# Side-chain substitutions in a nanobody against tubulin-specific chaperone A

The target was tubulin-specific chaperone A from Harpellales, possibly a single domain of the protein.

Target sequence: MKKSAYCKASVLHSPQRSENMSSLRALKIKTGSLSRLIKDKTVYLNEAEEVKEKISKLIEAKADEWDIKKQREILEETLGMLPGCDKRIAIARQDLENLVGTSELEQAKSLLENTAL

Starting nanobody, numbered sequentially along the chain: QVQLVESGGGSVQAGGSLRLSCAASGSTDDIYNFGWFRQAPGKEREGVAALRVINGRTYYADSVKGRFTVSLDNAKNTVYLQMNSLKPEDTALYYCAAGIDPSRGLLDESTYDYWGQGTQVTVSA

Backbone model:
Amino acid sequence: MKKSAYCKASVLHSPQRSENMSSLRALKIKTGSLSRLIKDKTVYLNEAEEVKEKISKLIEAKADEWDIKKQREILEETLGMLPGCDKRIAIARQDLENLVGTSELEQAKSLLENTAL
Amino acid sequence: QVQLVESGGGSVQAGGSLRLSCAASGSTDDIYNFGWFRQAPGKEREGVAALRVINGRTYYADSVKGRFTVSLDNAKNTVYLQMNSLKPEDTALYYCAAGIDPSRGLLDESTYDYWGQGTQVTVSA
């Protein structure tokens, strides 16, 4: 049962309005976080390709084995960042999915479908 | 929106040193790459040095390797180009650039979305 005192306490700032503004801010934050994490992974993928190309050039030039080994270590380190990126992306994706929850999104979709213009 | 302001240019004799600064303001959290470019009169602008923000890795044109160092002070949102053992062929207008998308080829102009106005470096024989 909702108390009358709670209703009066929320007159200046509707709980529904406050929750909607908080949800909008959280949506923007979580979308930005996911987008940044995807871009970060792209950086590592691009670096891995650059290092692979450098290794190929060193081999073709018959460079010292130490130089090639150093580049292979850099490649291994760069590729090793990818599992962490994938974990963070998965977490951020799940957080965004939880926020977008089917009830509120479905309500918005239903309103759009029922408003013929 | 990112604004970039270069400073530290000037005249120096061959063998001397200069340090360029580039202060970034605005949406600086969106920046993935910083680059330094230069253009001598009548020539195309060329990449000189670049830094990838996420891991601090640096990239240099062959003509400046071992002489120039790019660095970033995240607290000040300022990127630096330390130029040592300067040569007359280093004479150029130096530009700071910032890129907001991950890309390959950090010494390529197409990687960068925002540019400063440039600072002149003149190296006399």

All structures and binding effects described here are model predictions, and experiments might show otherwise.

## 1. Y59→R

Y59, in the nanobody's CDR2, lay at the fringe of the interface, grazing target residues E47 and E50. With arginine in its place, computed binding went down, and the starting design was retained. The candidate could not be placed reliably on the target. Nearby glutamates were evidently not enough to make a positive charge useful here.

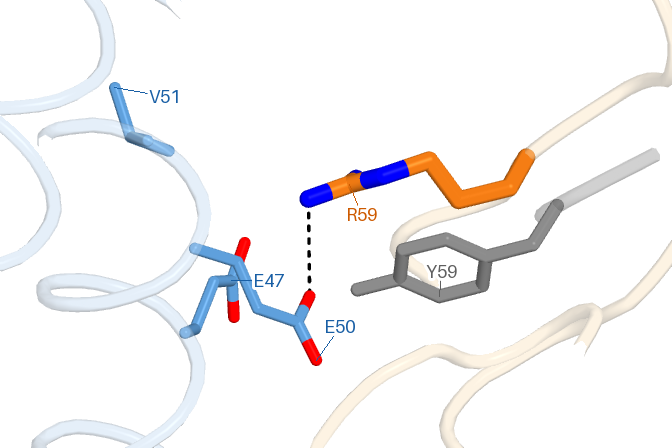
Y59→R beside target E47, E50 and V51, with the old side chain in gray, the new one in orange and target residues in blue. These views use one predicted model apiece and draw its polar contacts as dashes; the text counts only contacts that most of the models share.

## 2. Y32→D

In CDR1, Y32 rested against target R36, K39, D40 and V43, and hydrogen-bonded to D40 and to R36, including its backbone. The aspartate candidate came out behind in the prediction, with no dependable binding geometry. Aspartate offers little nonpolar surface to V43, and its charge may have been repelled by D40.

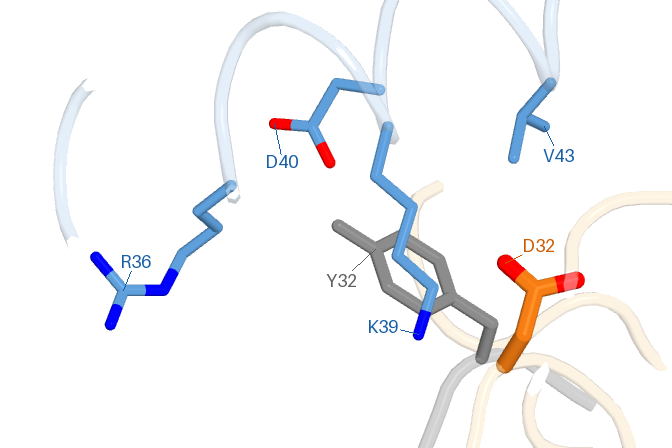
Y32→D with target R36, K39, D40 and V43.

## 3. Y32→S

Serine kept a hydroxyl at nanobody position 32 but removed the ring that lay against target K39 and V43. Predicted affinity decreased, and the model left the complex unresolved. So short a side chain probably could neither reach tyrosine's hydrogen-bond partners nor replace its nonpolar contact.

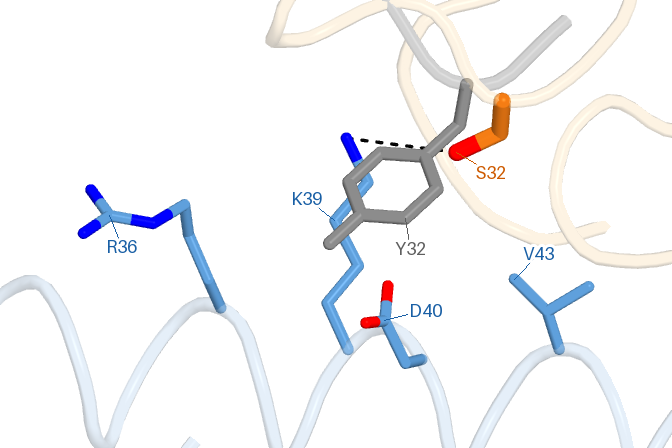
Y32→S with target R36, K39, D40 and V43.

## 4. Y32→V

This substitution exchanged Y32, with its hydrogen bonds to target R36 and D40, for a small, branched hydrocarbon side chain. Computed binding was about the same, so tyrosine stayed. V32 lost those bonds but still lay against K39 and V43, while nanobody D30 gained a backbone hydrogen bond to K39. The retained nonpolar contact, perhaps helped by the new bond, appeared to be enough.

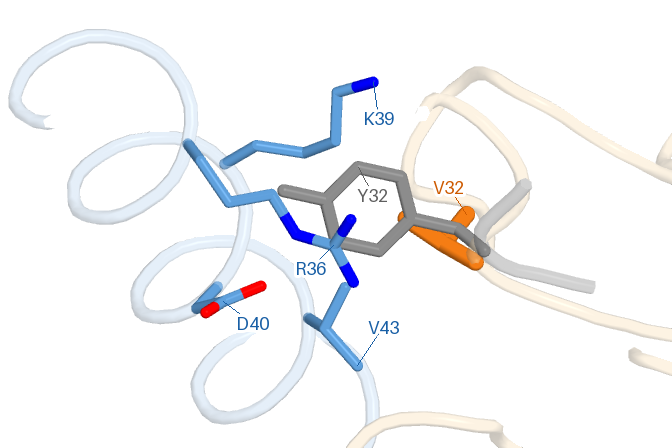
Y32→V with target R36, K39, D40 and V43.

## 5. Y32→W

Tryptophan put a larger ring system where nanobody Y32 met the target helix from R36 to V43. The prediction placed this candidate behind the starting design and gave it no trustworthy orientation. Since valine had been tolerated, excess bulk seemed a likelier cause than the missing hydroxyl.

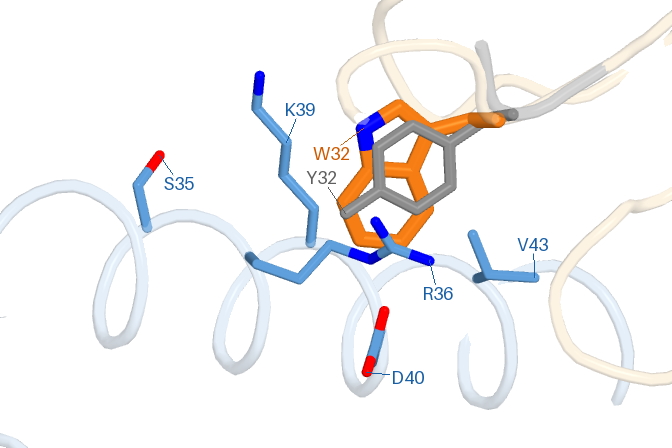
Y32→W with target S35, R36, K39, D40 and V43.

## 6. R52→I

R52 of CDR2 formed a salt bridge with target E50 and leaned against V43 and E47. Replacing it with isoleucine left predicted affinity essentially unchanged, and the substitution was not adopted. I52 kept only the contact with E47. The salt bridge may have contributed little overall, as can happen when charged groups must shed water to pair.

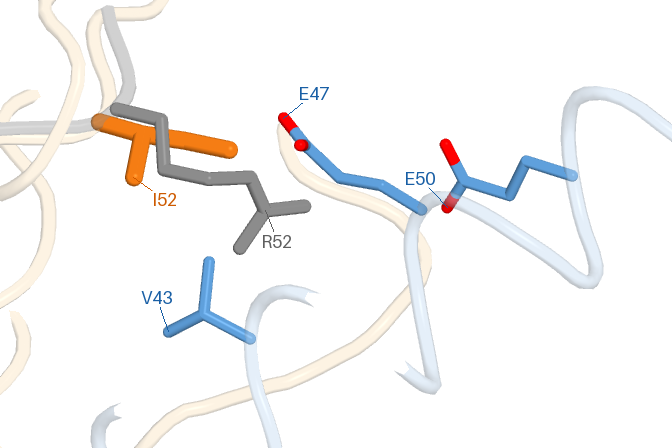
R52→I with target V43, E47 and E50.

## 7. R104→H

In CDR3, R104 ran alongside target N46 and made a salt bridge with E53. Computed binding fell with histidine, and the candidate's position on the target was uncertain. Histidine is shorter and mostly uncharged at neutral pH, so it probably could not maintain the pairing with E53.

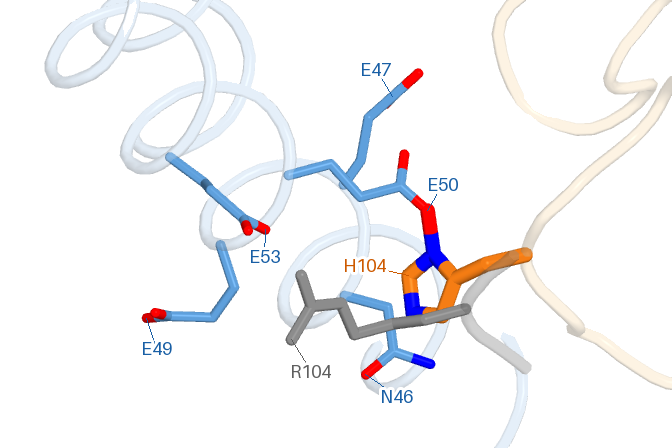
R104→H with target N46, E47, E49, E50 and E53.

## 8. R104→A

Alanine reduced nanobody R104 to a methyl group, removing the chain that contacted target N46 and the charge that paired with E53. This candidate came out behind in the prediction, and no credible complex emerged. Because alanine is unlikely to clash, the result suggested that arginine supplied something the interface needed.

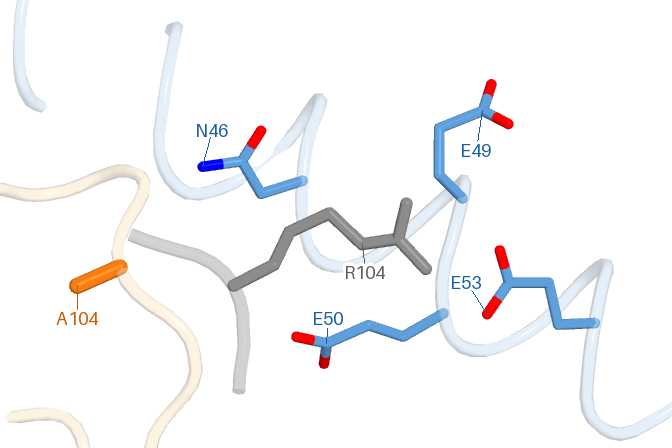
R104→A, overlaid on the earlier design's pose, with target N46, E49, E50 and E53.

## 9. Y32→P

Proline replaced the CDR1 tyrosine that contacted target R36, K39, D40 and V43. Predicted affinity dropped, and the model did not settle on a binding mode. Although nonpolar like valine, proline restricts the backbone and lacks an amide hydrogen, so it may have distorted the loop.

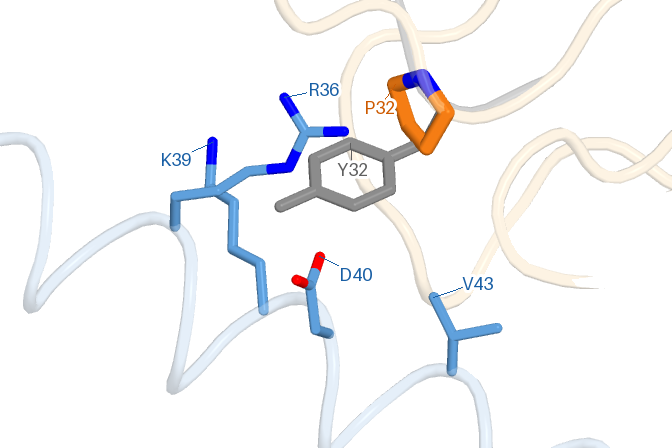
Y32→P, overlaid on the earlier design's pose, with target R36, K39, D40 and V43.

## 10. R104→Y

Tyrosine offered a large, neutral side chain in place of nanobody R104, the partner of target N46 and E53. Computed binding went down, again without a well-defined complex. Together with histidine and alanine, this implied that the site favored a long, positively charged residue, for which bulk and hydrogen bonding were no substitute.

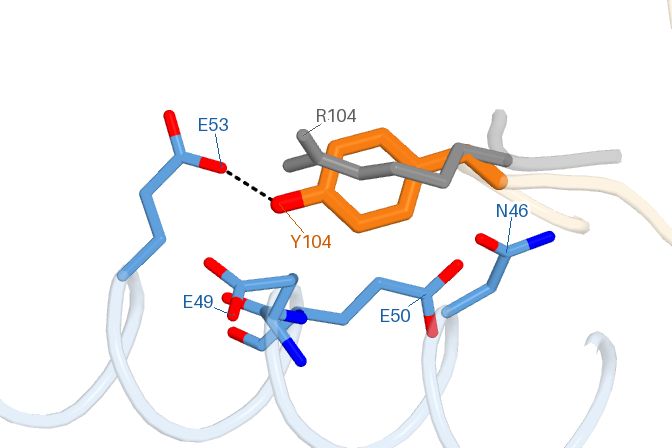
R104→Y with target N46, E49, E50 and E53.

## 11. Y32→E

Glutamate was introduced at nanobody position 32, where tyrosine had touched both the basic R36 and K39 and the acidic D40 of the target. The candidate trailed the starting design in the prediction, and its placement was unreliable. Extra reach had not rescued an acidic side chain, plausibly because it still brought charge close to D40 and the nonpolar V43.

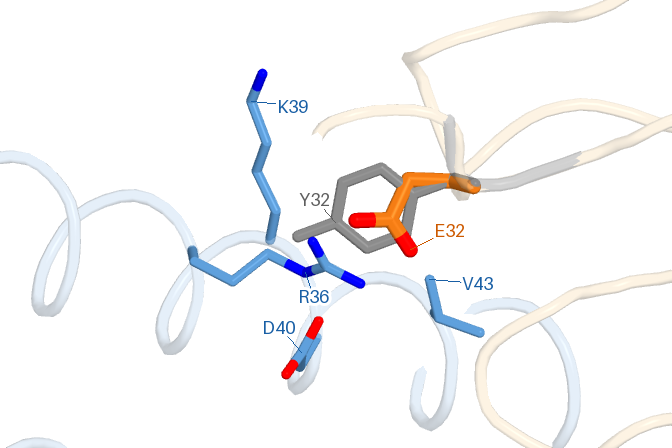
Y32→E, overlaid on the earlier design's pose, with target R36, K39, D40 and V43.

## 12. Y32→T

Threonine placed a small, branched, polar side chain where nanobody Y32 had covered target K39 and V43. Predicted affinity decreased, and no convincing arrangement was found. Threonine has nearly the shape of the tolerated valine, with a hydroxyl replacing one methyl, so the difference pointed to a need for nonpolar surface.

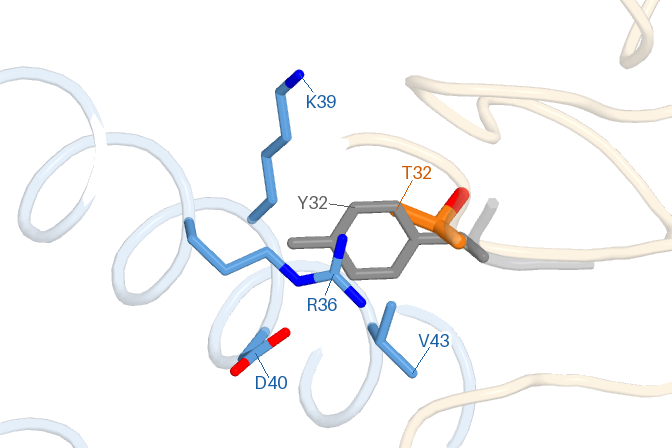
Y32→T with target R36, K39, D40 and V43.

## 13. I54→V and D101→P

This candidate combined two substitutions. I54 in CDR2 sat against target D40, V43 and Y44, while D101 in CDR3 formed a salt bridge with K39. Computed binding declined, leaving the starting design as the best so far. The modelled complex was too uncertain to interpret. Valine may have underfilled its site, and proline removed the charge facing K39 while constraining CDR3, but their effects could not be separated.

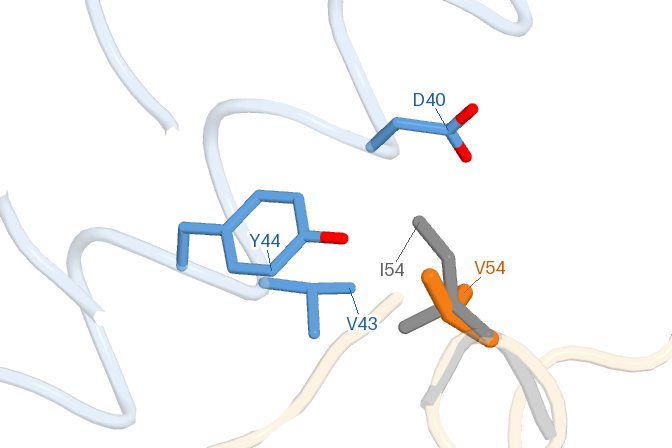
I54→V, overlaid on the earlier design's pose, with target D40, V43 and Y44.

## 14. I54→L and I100→L

Two isoleucines became leucines: I54 in CDR2, which contacted target D40, V43 and Y44, and I100 in CDR3, which only brushed K39. Predicted affinity increased greatly, and the candidate became the best design so far, with both substitutions carried forward.

Each leucine kept the partners of its predecessor, and nanobody R52 lost its contact with V43, so the contacts did not explain the gain. Leucine branches one carbon farther from the backbone, which may have improved the fit or eased the loops' conformations. Neither substitution could be credited alone.

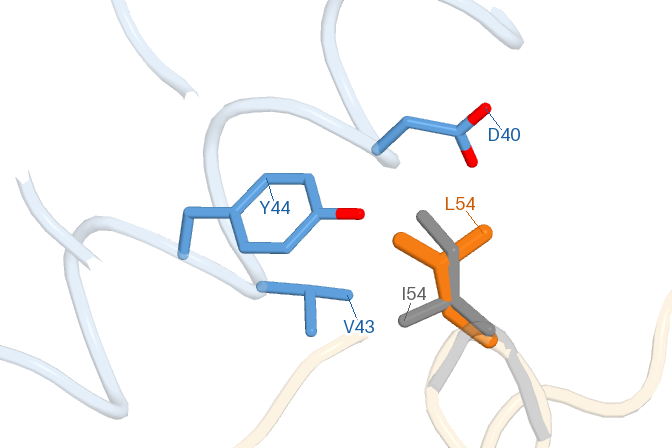
I54→L with target D40, V43 and Y44.

## 15. L54→F

In the double-leucine design, nanobody L54 nestled against target D40, V43 and Y44. Changing it to phenylalanine sent computed binding sharply down, and leucine was kept. The candidate had no reliable docked arrangement. An aromatic ring might in principle stack with Y44, but it was probably too large or rigid for this space.

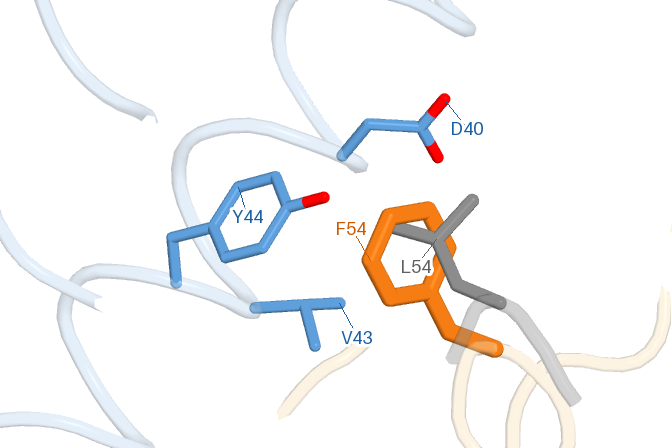
L54→F with target D40, V43 and Y44.

## 16. Y59→H

In the best design so far, Y59 of CDR2 made a hydrogen bond to target E50. The histidine candidate came out far behind in the prediction and was set aside, its binding geometry undetermined. The shorter ring may have failed to reach E50. As arginine had also fared poorly, tyrosine's particular shape and hydroxyl placement seemed to matter.

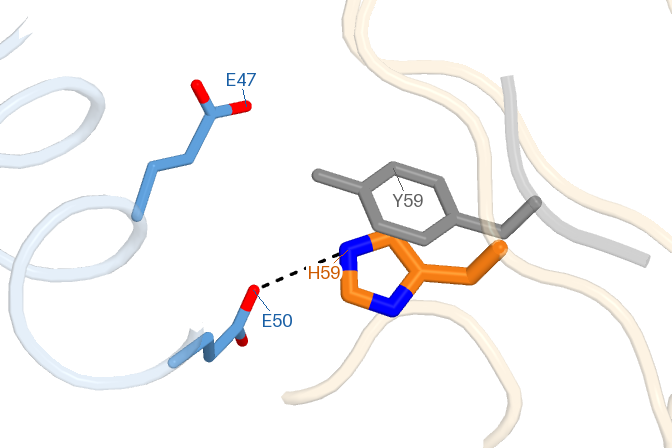
Y59→H with target E47 and E50.

## 17. S103→K

S103 in CDR3 had only marginal contact with target N46 and E50. With lysine there, computed binding went up, and this candidate became the best design so far. K103 remained just as loosely associated with those residues and formed no salt bridge, so direct contacts did not account for the improvement. Longer-range attraction to this glutamate-rich stretch of helix was a possible explanation.

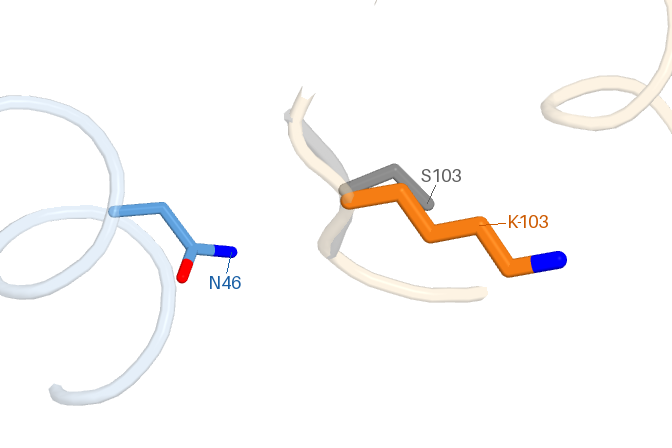
S103→K with target N46.

## 18. N55→R

N55 in CDR2, which hydrogen-bonded to target E47, was changed to arginine in the design carrying K103. Predicted affinity increased, and the substitution was kept. R55 formed a salt bridge with E47, lay along Y44 and hydrogen-bonded to T78, in a helical segment farther along the target sequence. Arginine's length and charge probably allowed it to reinforce the existing polar contact while reaching additional surface.

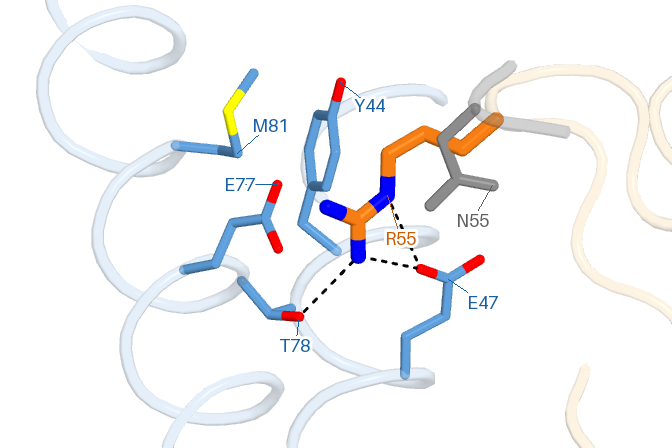
N55→R with target Y44, E47, E77, T78 and M81.

## What the target wants from a binder

The best design overall carried I54→L, N55→R, I100→L and S103→K. It came out far ahead of the starting nanobody in the prediction, and its interface was modelled with confidence.

Final sequence: QVQLVESGGGSVQAGGSLRLSCAASGSTDDIYNFGWFRQAPGKEREGVAALRVLRGRTYYADSVKGRFTVSLDNAKNTVYLQMNSLKPEDTALYYCAAGLDPKRGLLDESTYDYWGQGTQVTVSA

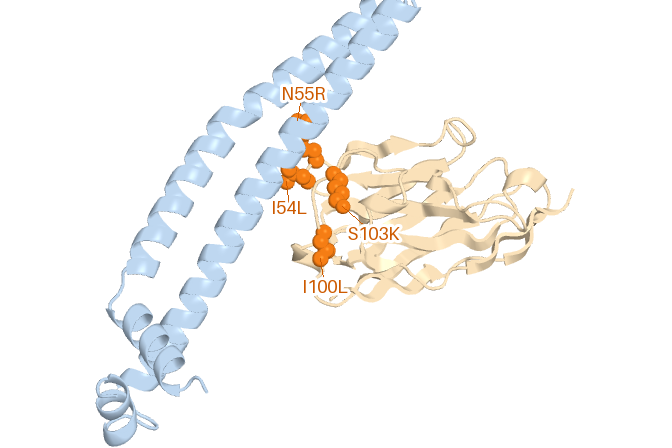
The whole final complex, with the target in pale blue, the nanobody in pale orange and the side chains that differ from the start as orange spheres.

The predictions favored a binder that followed the target's helical surface from its basic end, through a nonpolar middle, to its acidic end. At the basic end of the final complex, nanobody D30 and D101 formed salt bridges with target R36 and K39, respectively, supported by backbone hydrogen bonds from D29 and L100. The individual contributions of these residues were not isolated.

In the middle, nanobody Y32, L54 and P102 gathered around target V43. Position 32 needed nonpolar surface of a suitable shape, supplied by tyrosine or about equally well by valine. Position 54 did best with leucine, introduced together with L100.

At the acidic end, the predictions favored arginine at nanobody position 55 for target E47, Y44 and T78, arginine at 104 for N46 and E53, and lysine nearby at 103. Position 59 preferred tyrosine facing E50, whereas position 52 tolerated isoleucine in place of arginine.

The changes to avoid, according to the predictions, were acidic or small polar residues, proline or tryptophan at position 32, phenylalanine at 54, arginine or histidine at 59, loss of the arginine at 104, and the combination of V54 with P101. Added positive charge suited the acidic surface only at particular positions, and elsewhere close steric fit appeared to matter more.